# Nanobody replacements at the surface of DDX59

A lysine, the second of four in a row, projects from a helix of the human probable ATP-dependent RNA helicase DDX59. The site around it combines hydrophobic helix faces with loops bearing acidic residues.

Target sequence: NVRQIILWVEDPAKKKKLFEILNDKKLFKPPVLVFVDCKLGADLLSEAVQKITGLKSISIHSEKSQIERKNILKGLLEGDYEVVVSTGVLGRGLDLISVRLVVNFDMPSSMDEYVHQIGRVGRLGQNGTAITFINNNSKRLFWDIAKRVKPTGSILPPQLLNSP

Starting nanobody: QVQLQESGGGLVQPGSSLRLSCAASGFTFSDWAMHWVRQAPGKGPEWVSSIRGSGSDTNYATSVKGRFSISRDNPSKTLYLQMNSLRPEDSAVYYCARYGYDTDEWSLSGFDYRGQGTQVTVSS

All structures and binding changes here come from a computational model's assessment of predicted interfaces, not from measurement. Numbering is sequential along each chain, with no antibody scheme, and residues are the binder's unless marked as the target's.

At the start, Asp31, Trp32 and Ala33 of CDR1, the first binding loop, lie against target Phe19, Asn23, Ile52 and Thr53. Arg52 of CDR2 pairs with target Glu82. In CDR3, Tyr99 rests on target Lys51, and Tyr101 meets target Lys15, Lys16 and Phe19. Each round modifies the working design, meaning the best so far.

1. Problem: Were the binder to carry Trp32→His, how would it fare against the starting design? Solution: Likely worse, so tryptophan stays. Its large ring covers target Phe19 and Ile52, whereas histidine only grazes the isoleucine. A small, polar ring probably suits this hydrophobic patch less well.

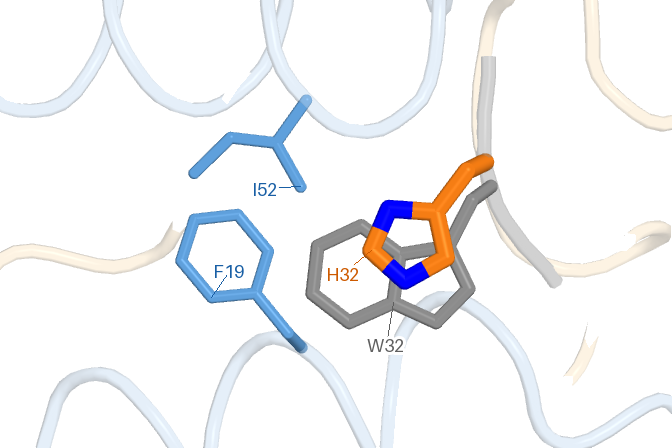
Trp32→His beside target Phe19 and Ile52, with the old side chain gray, the new one orange and target residues blue. In every panel, a dashed line is a polar contact in that particular model; the text follows the consensus of the predictions, so the two can differ.

2. Problem: What is the expected effect of Trp32→Tyr/Asp104→Gly/Glu105→Arg? Solution: It is expected to enhance binding slightly, and this becomes the working design. Tyr32 keeps target Ile52 but loses target Phe19. In CDR3, two acids without lasting contacts give way to Gly104, whose backbone hydrogen-bonds to target Lys15, and Arg105, which forms salt bridges with target Asp37 and Asp106. Trp106 also gains target Val36 and Cys38. Better charge matching may help, despite the nearby positive target Lys14, but no single replacement can be credited.

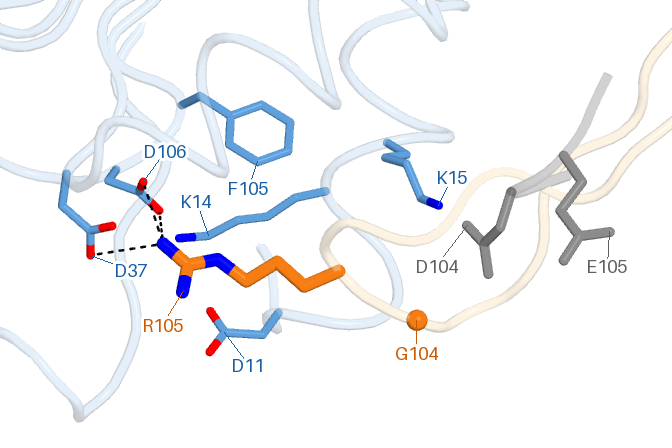
Glu105→Arg/Asp104→Gly near target Asp11, Lys14, Lys15, Asp37 and Asp106, with the old binder laid onto the new pose.

3. Problem: Does Gly100→Tyr/Ser107→Trp leave binding intact? Solution: No, it is predicted to impair binding severely and is dropped. Beforehand, Gly100 brushes target Ile52 and the Ser107 backbone bonds to target Lys15. The variant cannot be placed reliably. Two bulky rings may crowd CDR3, though there are no dependable contacts to confirm this.

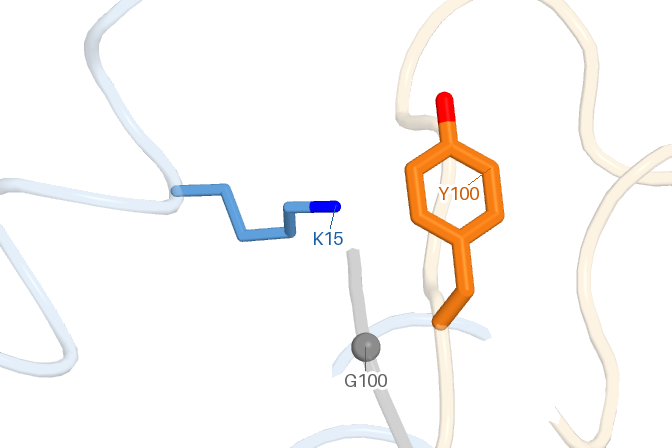
Gly100→Tyr beside target Lys15.

4. Problem: Does Tyr32→Thr/Arg105→Glu reduce how well the binder holds the target? Solution: Yes, the predicted hold is greatly reduced, and the working design stands. No trustworthy arrangement emerges. The ring against target Ile52 is gone, and an acid replaces the partner of target Asp37 and Asp106. Either loss could contribute.

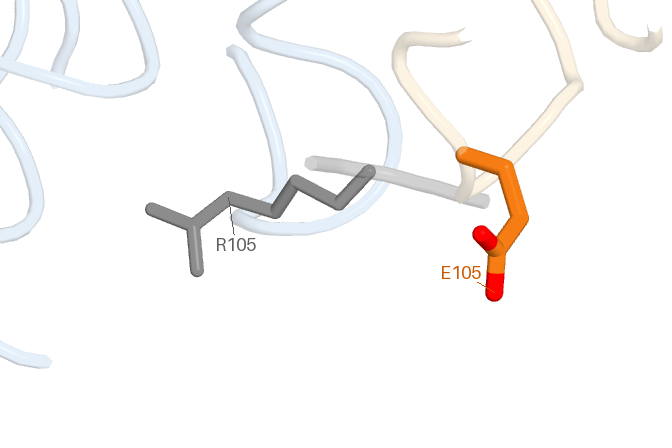
Arg105→Glu, with the old binder laid onto the new pose and no target residue close enough to draw.

5. Problem: Does Tyr99→Asn/Gly104→Asp/Arg105→Glu reduce affinity? Solution: Yes, computed affinity falls sharply, so none is kept. The model finds no convincing way to seat this binder. Tyr99 had leaned on target Lys51 and Ile52, Gly104 had bonded to target Lys15, and Arg105 had paired with target aspartates. Both acids occur in the starting design, so losing Tyr99 may matter too, although its effect is not isolated.

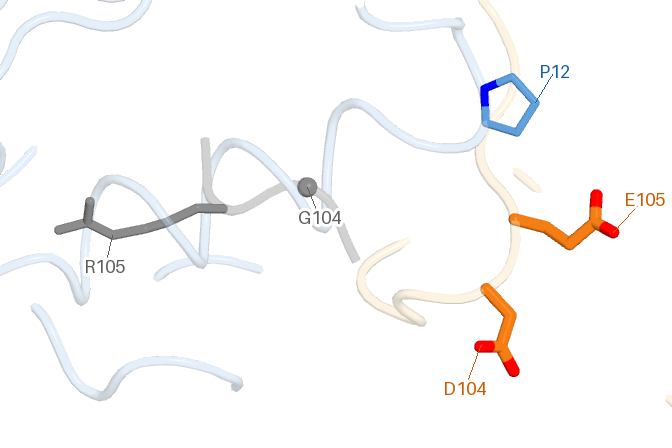
Arg105→Glu/Gly104→Asp near target Pro12, with the old binder superimposed on the new pose.

6. Problem: Is Arg52→Ser/Ser107→Met an improvement over the working design? Solution: No, it is a predicted step backward and is set aside. Ser52 still touches target Gly54 but loses the hydrogen bond to it, the contact with target Leu55 and the salt bridge to target Glu82. Met107 preserves the backbone bond to target Lys15, which suggests, without proving, that the cost lies at position 52.

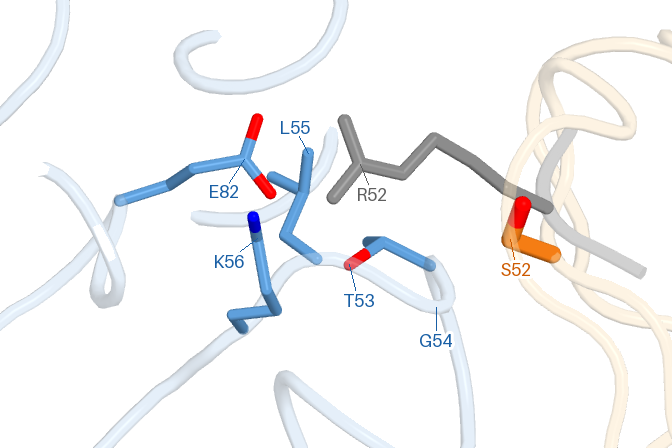
Arg52→Ser beside target Gly54, Leu55 and Glu82.

7. Problem: How would a binder carrying Thr103→Ser/Ser107→Glu fare? Solution: Likely better than the working design, which it replaces. Thr103 only skims target Pro12, while Ser103 makes a backbone hydrogen bond to target Lys15. Glu107 keeps its position's backbone bond to that lysine and also reaches target Leu44. Together they may fit the loop more closely around the lysine's charged tip.

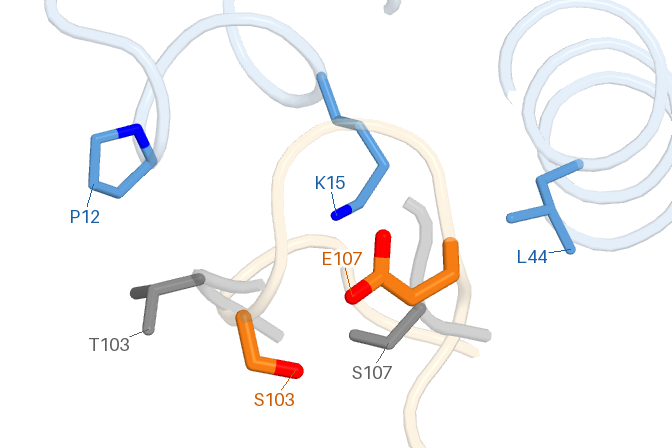
Ser107→Glu/Thr103→Ser with target Pro12, Lys15 and Leu44.

8. Problem: What effect should Trp106→Val have on binding? Solution: It is expected to diminish binding and is not retained. Trp106 sits among target Val36, Cys38, Gly41, Leu45 and Phe105 and hydrogen-bonds to target Asp106. Valine makes no persistent contact, probably because it is too short for this pocket.

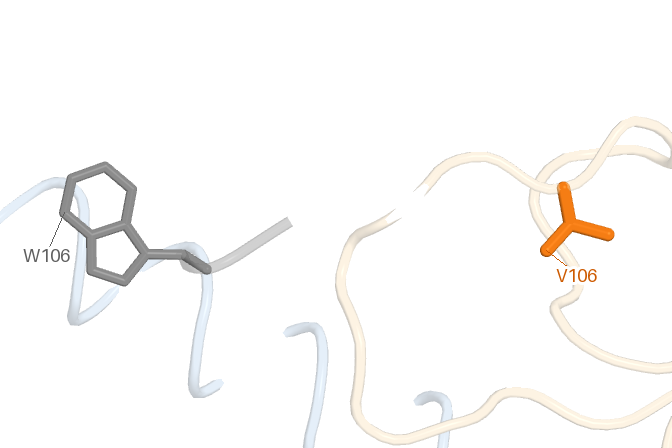
Trp106→Val, with the old binder overlaid on the new pose and no target residue near enough to show.

9. Problem: Does Trp106→Ile leave binding intact? Solution: No, it impairs modelled binding, so the working design is unchanged. Isoleucine touches target Gly41, Leu44 and Leu45, and its backbone bonds to target Lys15, but Ser103 and Gly104 lose their bonds to that lysine. Target Val36, Cys38, Phe105 and Asp106 are no longer reached. Hydrophobic character alone seems insufficient.

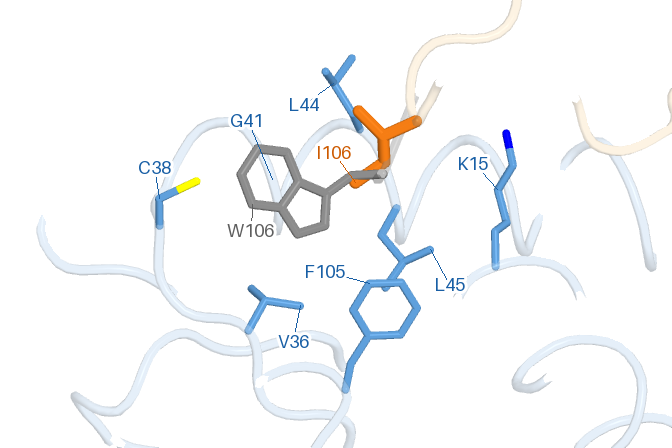
Trp106→Ile amid target Lys15, Val36, Cys38, Gly41, Leu44, Leu45 and Phe105.

10. Problem: Does Arg52→Tyr loosen the binder's hold? Solution: Yes, the predicted hold is far weaker, and arginine stays. Arg52 lies along target Gly54 and Leu55 and pairs with target Glu82. A neutral ring cannot supply that salt bridge, which is a plausible cause, though the variant's placement is too uncertain to tell.

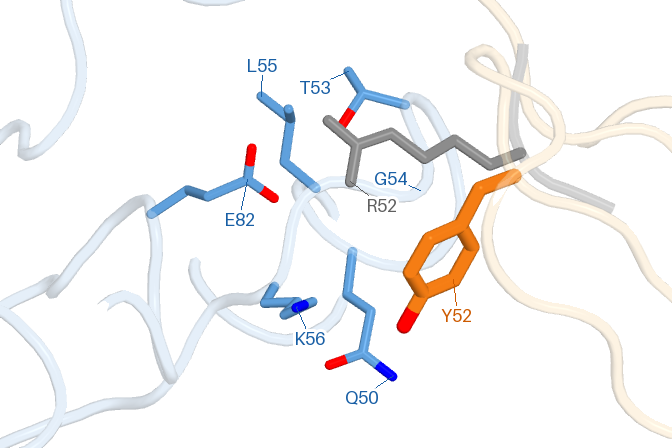
Arg52→Tyr near target Gly54, Leu55, Lys56 and Glu82.

11. Problem: Does Trp106→Tyr reduce affinity? Solution: No, it raises predicted affinity and enters the working design. Tyrosine retains tryptophan's pocket contacts and the hydrogen bond to target Asp106, while adding close contact with that aspartate and target Leu44. The Tyr101 backbone also regains its bond to target Lys15. A single ring with a polar tip apparently fits this hydrophobic, acid-edged pocket better.

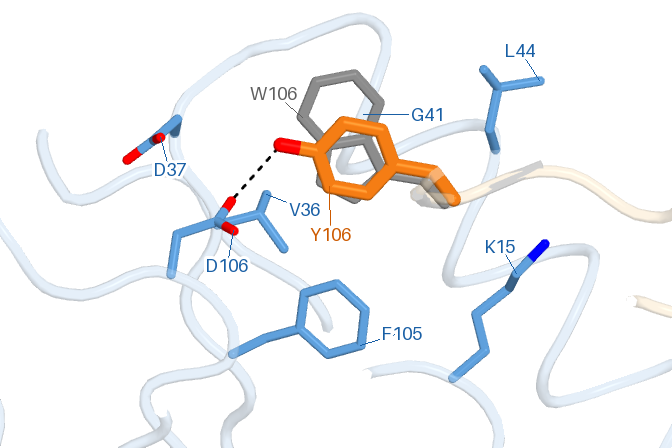
Trp106→Tyr among target Val36, Gly41, Leu44, Phe105 and Asp106.

12. Problem: Does Leu108→Trp improve on the working design? Solution: No, it is computed to be a large step backward, and leucine remains. Leu108 nestles against target Ala48, Lys51 and Ile52; tryptophan trades the isoleucine for target Glu47. His35 loses its hydrogen bond to the target Lys51 backbone, and Tyr101 its bond to target Lys15. The extra bulk may disturb the fit more than a new salt bridge from Asp102 to target Lys15 can repay.

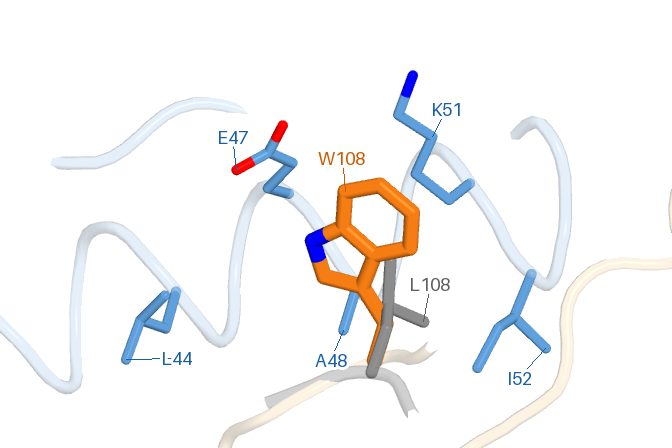
Leu108→Trp beside target Glu47, Ala48, Lys51 and Ile52.

13. Problem: Were the binder to carry Arg52→Ser/Tyr106→Asn/Glu107→Tyr, how would it fare? Solution: Likely far worse, so all three are discarded. Ser52 gives up target Leu55 and Glu82, and Asn106 forfeits the pocket, merely brushing target Lys15 and Leu44. Tyr107 loses the backbone bond but spreads across target Lys15, Phe19, Leu45, Ala48 and Ile52. This new packing appears unable to offset the combined losses.

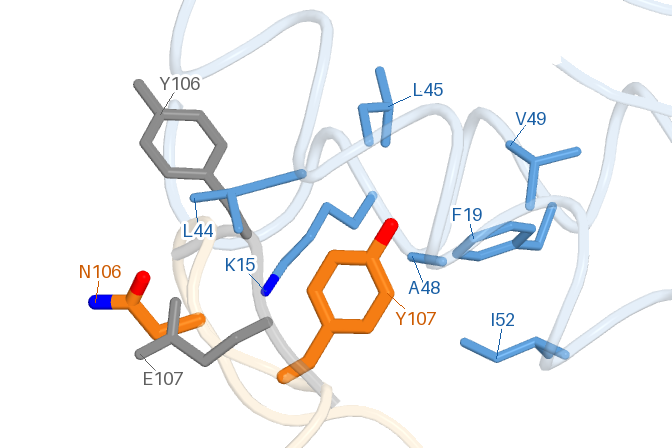
Tyr106→Asn/Glu107→Tyr near target Lys15, Phe19, Leu44, Leu45, Ala48 and Ile52, with the old binder laid onto the new pose.

14. Problem: What is the expected effect of Asp31→Asn/His35→Asp/Arg105→Leu? Solution: It is expected to diminish binding and is not adopted. Asn31 still meets target Asn23, but Asp35 loses the bond to the target Lys51 backbone. Leu105 touches target Asp11 and Phe105 yet cannot reproduce arginine's salt bridges to target Asp11, Asp37 and Asp106. Either polar loss might explain the decline.

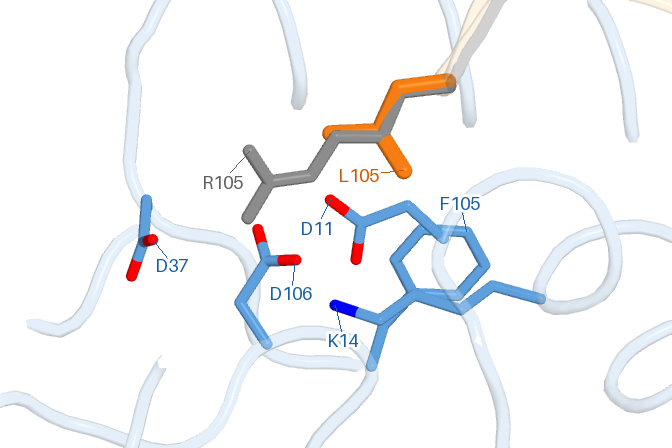
Arg105→Leu with target Asp11, Lys14, Asp37, Phe105 and Asp106.

The best design overall comes from round 11. It carries Trp32→Tyr/Thr103→Ser/Asp104→Gly/Glu105→Arg/Trp106→Tyr/Ser107→Glu, has a confidently modelled interface, and is predicted to bind far better than the start.

Final sequence: QVQLQESGGGLVQPGSSLRLSCAASGFTFSDYAMHWVRQAPGKGPEWVSSIRGSGSDTNYATSVKGRFSISRDNPSKTLYLQMNSLRPEDSAVYYCARYGYDSGRYELSGFDYRGQGTQVTVSS

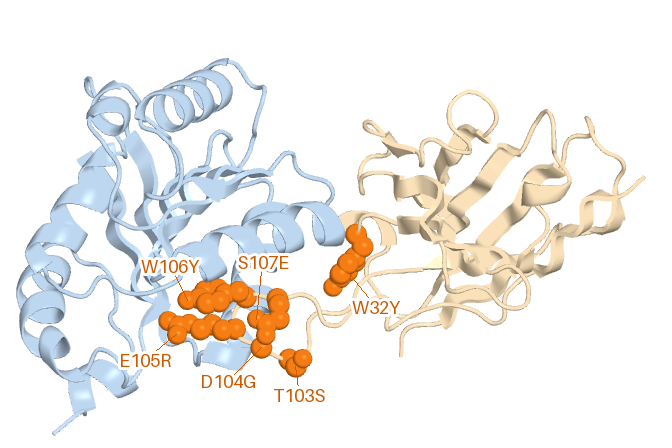
The whole final complex, with the target pale blue, the binder pale orange and side chains that differ from the start as orange spheres.

For this target, the predictions favor an aromatic hydrogen-bond donor at binder position 106, with tyrosine ahead of tryptophan. They favor arginine at 52 facing target Glu82, and leucine at 108 against the helix bearing target Ala48 and Ile52. Evidence from combined replacements also supports Arg105 among the target's aspartates, tyrosines at 32 and 99 beside target Ile52, and a CDR3 whose backbone surrounds target Lys15 at positions 101, 103, 104 and 107. The predictions argue against valine or isoleucine at 106, histidine at 32, tryptophan at 108, paired bulky rings at 100 and 107, and variants that remove the positive charge at 52 or 105.